# Side-chain edits in a minibinder against an ATP-cone domain

The surface covered by the binder is a largely helical face of an ATP-cone domain-containing protein from Candidatus Saccharimonadia, together with the start of that protein's chain. It mixes hydrophobic, polar and charged side chains. All structures and changes in binding described here come from computation, and none has been checked by experiment.

Target sequence: MQITIIKKNNNRGTEPFDPEKLHRSIVNTCCSVRVPDGQAEDIAAQVTFQVIDWCKEKPEITANDVRRTATTFLEPLHSDAAYMYKNDKLMI

Starting binder, a helical minibinder of 94 residues: SDKDKEALRKLIKLLRKVLEYLDSEEVVLSEDEKEEFKRFTETVISFIKIVLKEDDPEVLKSQVQFIAYLVSVLIRVLKRKIKEEKKKKKKKKQ

Backbone model:
Amino acid sequence: MQITIIKKNNNRGTEPFDPEKLHRSIVNTCCSVRVPDGQAEDIAAQVTFQVIDWCKEKPEITANDVRRTATTFLEPLHSDAAYMYKNDKLMI
Amino acid sequence: SDKDKEALRKLIKLLRKVLEYLDSEEVVLSEDEKEEFKRFTETVISFIKIVLKEDDPEVLKSQVQFIAYLVSVLIRVLKRKIKEEKKKKKKKKQ
């Protein structure tokens, strides 16, 4: 079994899947739409668990695959957070 | 690094005890809730097995810390759900 590799946008190379980074991103997104901290942590853990399971037996995926998949798992838990997570991009 | 891998193996043992507990008759959770917690627990075990293959000691150390955090969240959520269900059962007896 191998850690899933993320292909970055615009051929910027690869990096290993980082579930801690994903978890932190989802916690921050939930907080931005005023989800209480305890609930935000629980939602983020559940989505992160689901993405880890989804990545199982996938040696390589794209950063967009991760975002799309995490959004799909987040949507039934908190739709406002899912919208924010899907659209949360840097201006660059 | 050997200590970090030993910690991961101990976490797997803990998570297997959680699975045994979820299958026991002592659990007051619904069957759907039991299955959900079993899936999360099994997912963390699978991730630990991947991390056990890590050769970079700094990456391994960071992943051990995150896994311990995830296990603590799992345990906290499970305990809260059990406490809530015991409260409901107590109210029905009154």

Each variant is made from, and compared with, the working design, meaning the best one so far. At the outset this is the starting binder, which cannot be placed on the target with confidence.

## Y to H at position 69 and L to F at position 70

Both residues lie in binder helix 3, with no assignable contacts. The predicted effect of the pair is reduced target engagement. The placement stays uncertain, so contacts offer no explanation, and the edits are dropped.

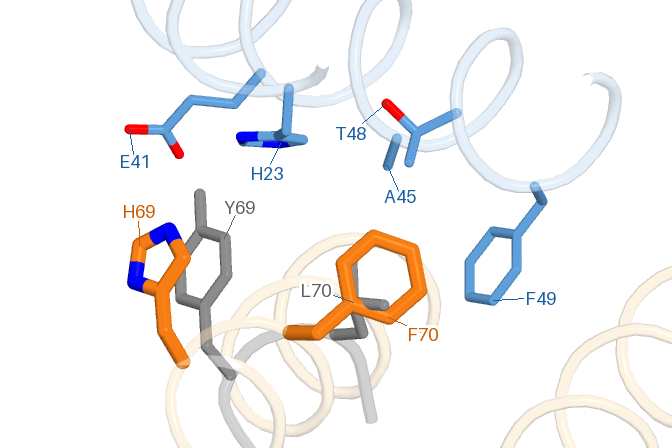
Edits at binder positions 69 and 70 near target H23, E41, A45, T48 and F49, with old side chains gray, new ones orange and target residues blue. Each close-up shows one of several predicted models, with close polar atoms joined by dashes; some don't hold up in repeat predictions, and the text doesn't count them.

## F to V at position 40

F40, in binder helix 2, has no known partner. Once valine is introduced, the binder is predicted to be neither tighter nor weaker. V40 rests against target F49, a plausible hydrophobic pairing, but it brings no advantage and is not kept.

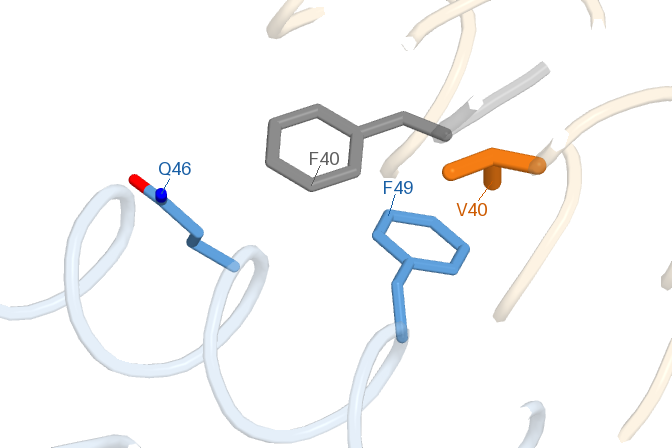
F to V at position 40, with target Q46 and F49.

## V to K at position 44 and F to W at position 66

These edits add a charge to helix 2 and a larger ring to helix 3, at sites whose contacts are undefined. Predicted affinity worsens. No reliable pose emerges to implicate either edit, and both are discarded.

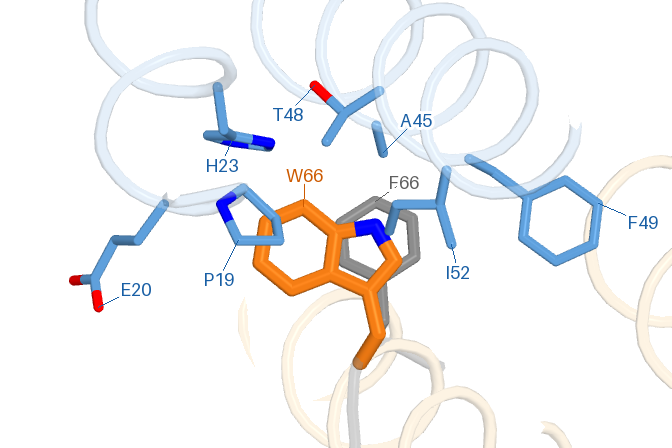
F to W at position 66 near target P19, E20, H23 and T48, with the old binder laid onto the new pose.

## E to A at position 36 and R to I at position 76

Charged residues in helices 2 and 3, neither with an established partner, become nonpolar. With these edits, modelled binding comes out weaker. The pose is still unresolved and the cause unknown, and neither is retained.

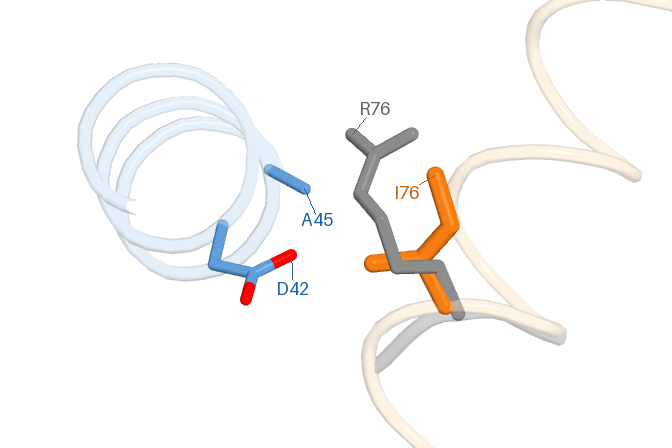
R to I at position 76 near target D42 and A45, with the old binder superposed on the new pose.

## Q to L at position 63 and R to Q at position 76

Both sites are in helix 3, and their contacts are unknown. As a result of the edits, predicted affinity is lost. Again there is no trustworthy placement to interpret, and the working design stands.

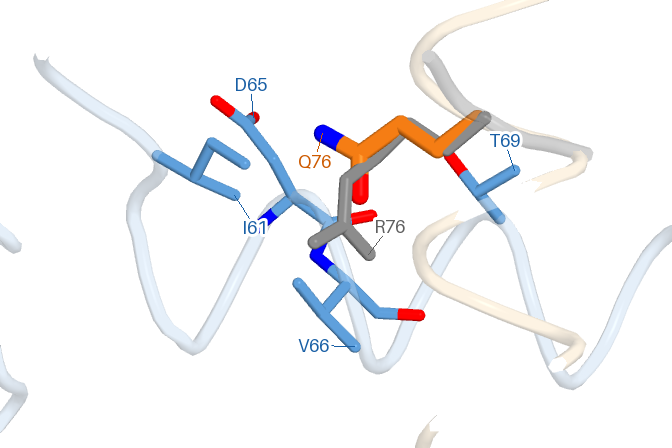
R to Q at position 76 near target I61, D65, V66 and T69, with the old binder laid onto the new pose.

## Q to N at position 63

This edit shortens Q63, which has no assigned partner, while preserving its amide. Afterward, the binder is expected to hold the target about as tightly as before. Its placement remains uncertain, and Q63 stays.

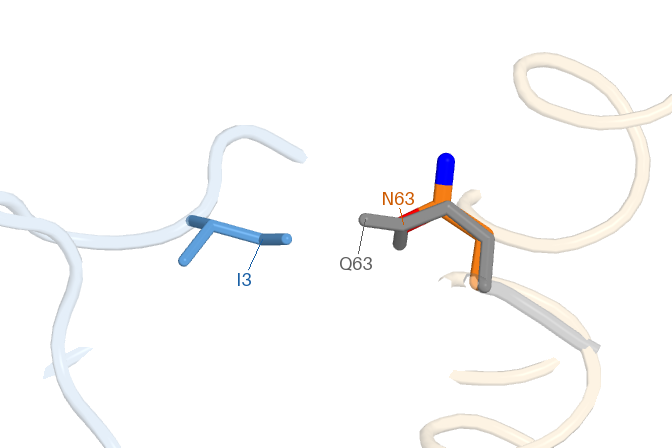
Q to N at position 63 near target I3, with the old binder superposed on the new pose.

## F to Y at position 40 and V to F at position 44

These sites are one turn apart on helix 2, with no defined contacts in the working design. The predicted effect of the pair is improved engagement, and both edits are carried forward.

The binder now has an interpretable pose. Y40 lies against target Q50 and D53 and hydrogen-bonds to Q50, while F44 packs against target F49. Tyrosine offers a polar tip to a polar patch, and phenylalanine supplies a broad nonpolar face for a neighboring ring. Either or both could account for the gain.

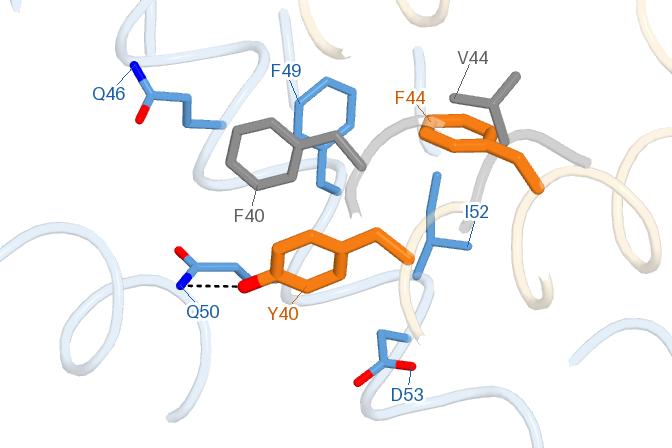
Edits at positions 40 and 44, with target Q46, F49, Q50, I52 and D53.

## F to E at position 47 and L to E at position 74

F47 in helix 2 has no persistent target contact, whereas L74 in helix 3 leans on target F49. Once both glutamates are introduced, the binder is predicted to be weaker, and the pair is dropped.

The pose becomes unreliable. A carboxylate is a poor substitute for leucine beside an aromatic ring, and either charge might disturb the binder's own packing, but the contributions cannot be separated.

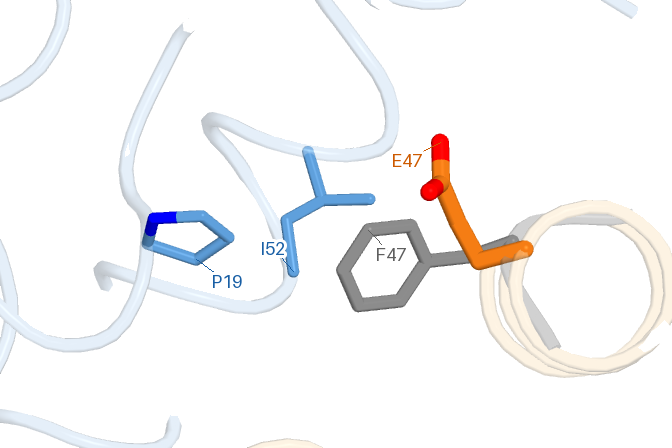
F to E at position 47 near target P19 and I52, with the variant laid onto the earlier design's pose.

## V to M at position 77

V77 in helix 3 sits against target Q46. With methionine there, predicted affinity is maintained. The longer chain touches Q46 and also reaches target F49, but the added contact may only offset the cost of ordering a flexible side chain. V77 is retained.

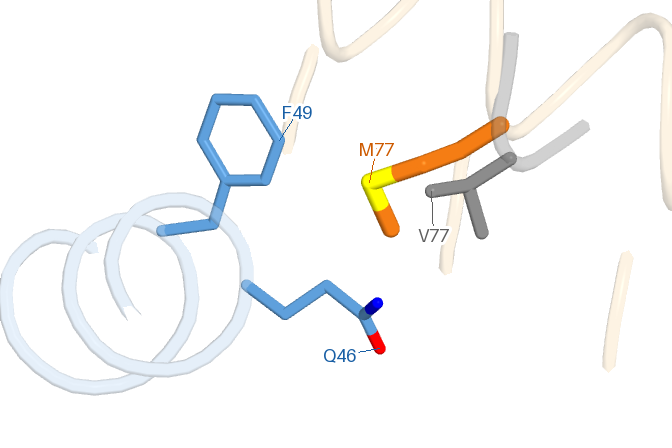
V to M at position 77, with target Q46 and F49.

## Y to D at position 40

Binder Y40 hydrogen-bonds to target Q50 and packs against Q50 and D53. With aspartate, computed binding comes out weaker, so Y40 stays.

The variant can no longer be placed with confidence. Aspartate lacks the ring's reach and packing surface, and it would bring a negative charge near target D53. Both features probably count against it.

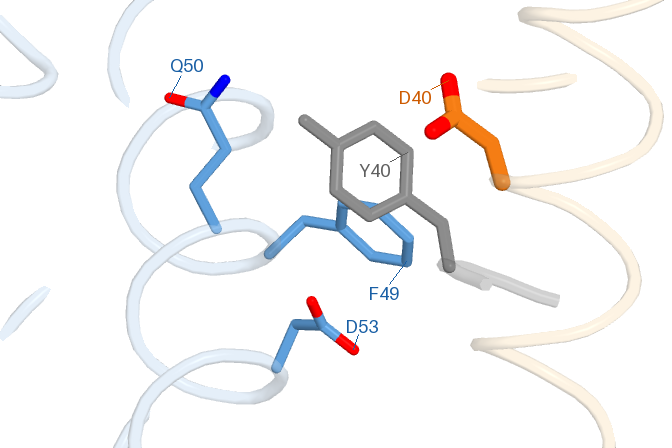
Y to D at position 40, with target F49, Q50 and D53.

## R to E at position 76

R76 in helix 3 forms a salt bridge with target D42. As a result of reversing its charge, predicted affinity is gained, and E76 enters the working design.

E76 has no lasting target contact, while binder F66 newly packs against target T48. Releasing the salt bridge may let helix 3 seat differently, although the contacts do not establish this. Removing arginine is not necessarily enough: isoleucine and glutamine here belonged to weaker variants, albeit with other edits and on the starting binder.

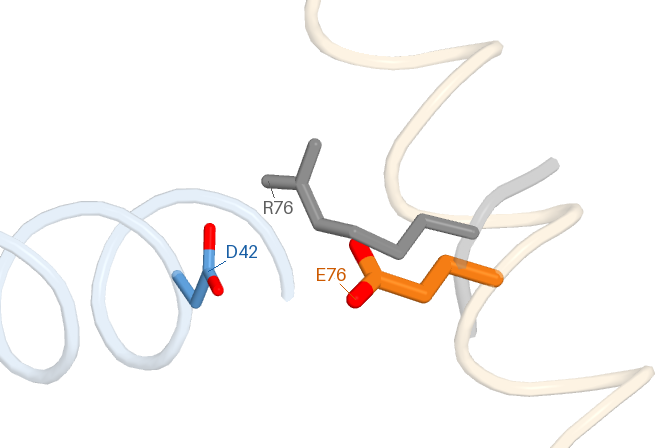
R to E at position 76, with target D42.

## T to I at position 43 and Y to R at position 69

T43 in helix 2 packs against target I52, D53 and K56 and hydrogen-bonds to the latter two. Y69 in helix 3 rests on target H23 and A45 and hydrogen-bonds to the backbone of E41. After these edits, the binder is predicted to hold on far more loosely, and both are discarded.

No dependable pose remains. Isoleucine has no hydroxyl, and arginine exchanges a rigid ring for a flexible, charged chain. Either could undermine an anchoring point.

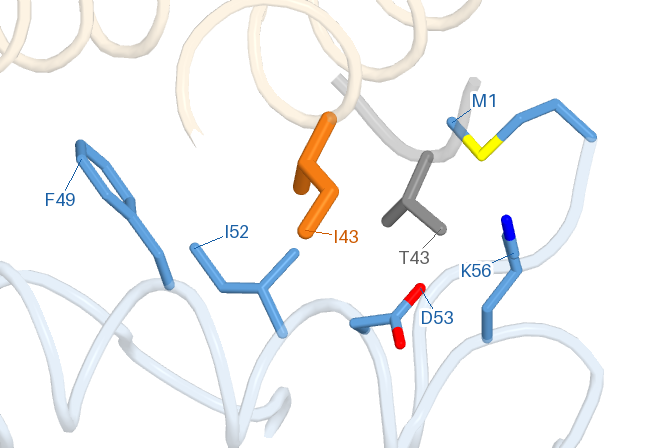
T to I at position 43, with target M1, F49, I52, D53 and K56.

## F to Y at position 47

In the current pose, binder F47 only grazes target M1, P19 and I52. The predicted effect of adding a hydroxyl is improved engagement, and Y47 is carried forward.

Y47 packs against target I52, while binder I50 loses contact with target Q2. No hydrogen bond to the target appears at this site, so the benefit may come from a better-seated ring.

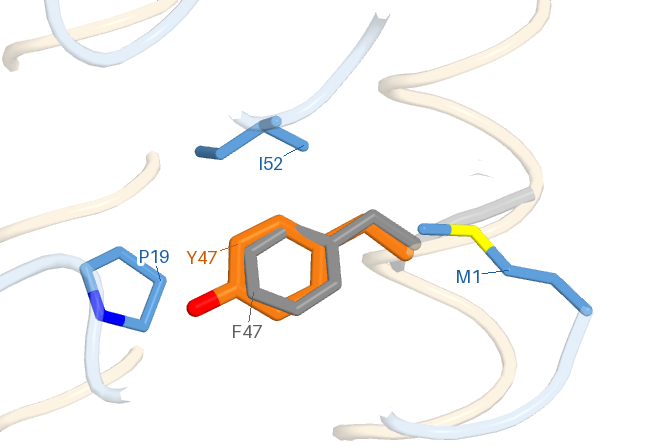
F to Y at position 47, with target M1, P19 and I52.

## A to E at position 7 and T to I at position 43

A7 in helix 1 makes no steady contact, while T43 engages target I52, D53 and K56. Once both edits are introduced, the binder is predicted to be much weaker, and neither is kept.

E7 also lacks a steady partner. I43 still touches D53 but gives up I52, K56 and the hydrogen bonds. The pose shifts: binder R39 and Y40 stop packing against target D53, and Y40 against Q50. New contacts, from binder Y47 to target P19, I50 to Q2 and Y69 to E41, evidently fail to compensate. Both variants containing I43 suffer large losses, which suggests that the threonine hydroxyl matters, though that edit is never tested alone.

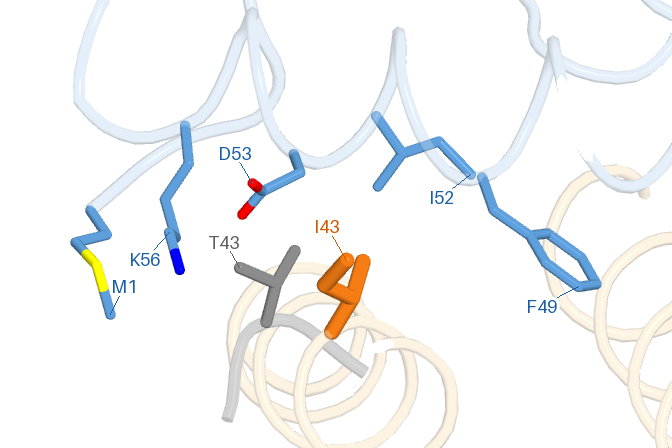
T to I at position 43, shown among target M1, F49, I52, D53 and K56.

## I to L at position 50

I50 in helix 2 packs against target M1 and I3. Predicted affinity improves with leucine, which joins the working design.

L50 has the same partners, so contacts alone do not explain the gain. Leucine branches farther from the backbone and generally favors helices more than isoleucine does, which could improve either the local fit or the helix itself.

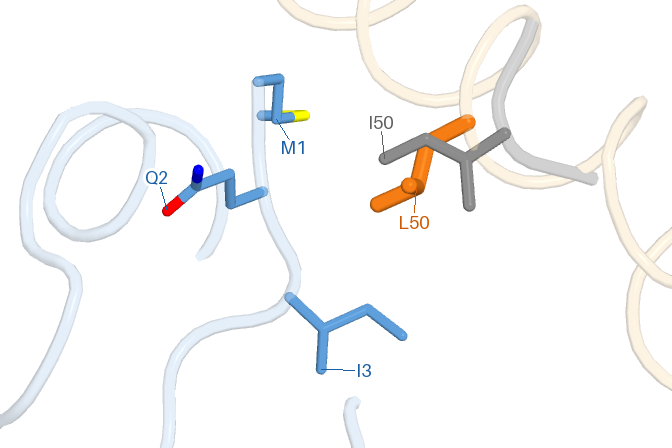
I to L at position 50, with target M1, Q2 and I3.

## K to R at position 53

Binder K53, in helix 2, has no stable target contact. With arginine, modelled binding comes out about equal to that of the working design. R53 preserves the charge and likewise finds no partner, which probably explains the indifference. K53 stays.

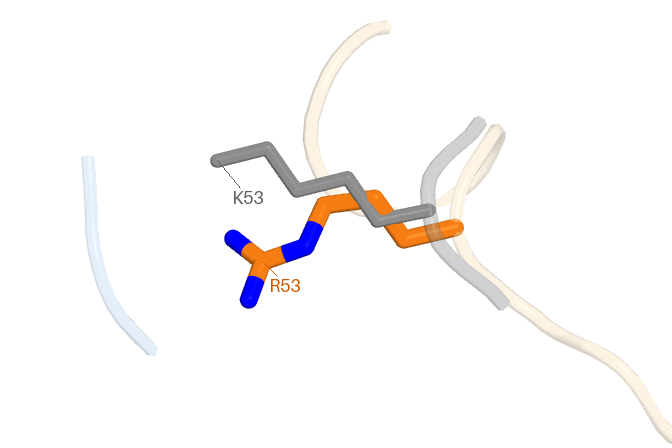
K to R at position 53, with no target residue close enough to draw.

## D to E at position 2

Binder D2, in helix 1, does not consistently touch the target. Predicted affinity is neither gained nor lost as a result of lengthening it. E2 is similarly unengaged, as expected for a conservative edit outside the interface, and is not adopted.

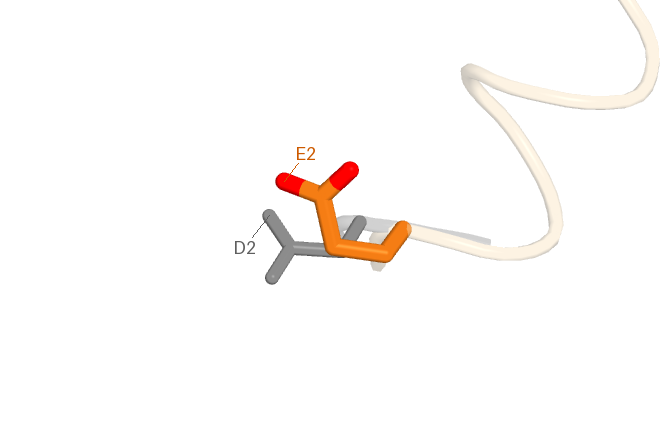
D to E at position 2, with no target residue within drawing range.

## The final design

The best design combines F to Y at position 40, V to F at position 44, F to Y at position 47, I to L at position 50 and R to E at position 76. It is predicted to bind far better than the starting binder, with a confidently modelled interface.

Final sequence: SDKDKEALRKLIKLLRKVLEYLDSEEVVLSEDEKEEFKRYTETFISYIKLVLKEDDPEVLKSQVQFIAYLVSVLIEVLKRKIKEEKKKKKKKKQ

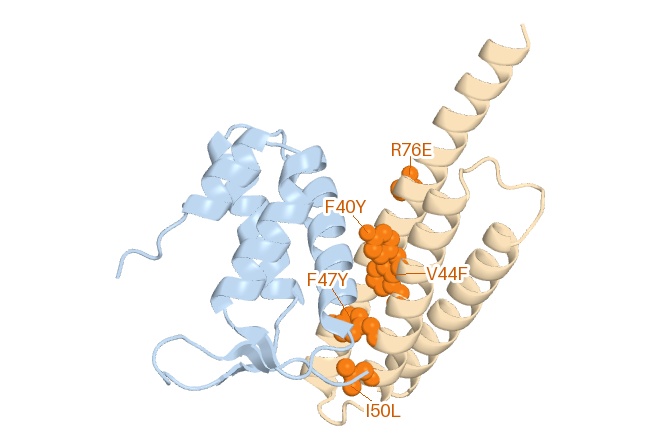
The final complex, with the target pale blue, the binder pale orange and side chains that differ from the start as orange spheres.

## What this target wants from a binder

The predictions favor two helices that present nonpolar and aromatic side chains around target F49. Binder Y40, F44 and L74 surround that ring. Farther along helix 2, an aromatic residue at position 47 covers target M1 and I52, with tyrosine preferred to phenylalanine. Position 50 meets target M1 and I3, with leucine preferred to isoleucine, and binder S46 also touches M1.

The polar patch at target Q50, D53 and K56 appears to suit side chains that both pack and make polar bonds. Binder Y40 hydrogen-bonds to Q50, the small hydroxyl-bearing T43 bonds to D53 and K56, and R39 forms a salt bridge with D53.

On helix 3, the ring of F66 covers target P19, E20, H23 and T48, while Y69 spans H23 and A45 and bonds to the E41 backbone. Binder L70 and V73 meet target A45, V77 meets Q46, and S62 hydrogen-bonds to E20. These roles rest mainly on the modelled structure. At position 76, the predictions prefer glutamate to arginine despite the lost salt bridge.

The predictions disfavor aspartate at position 40. With less certainty, because the edits come in pairs, they also argue against isoleucine at position 43 and charges at positions 44, 47, 69 and 74. Extra reach at position 77 and conservative edits away from the interface bring no predicted benefit.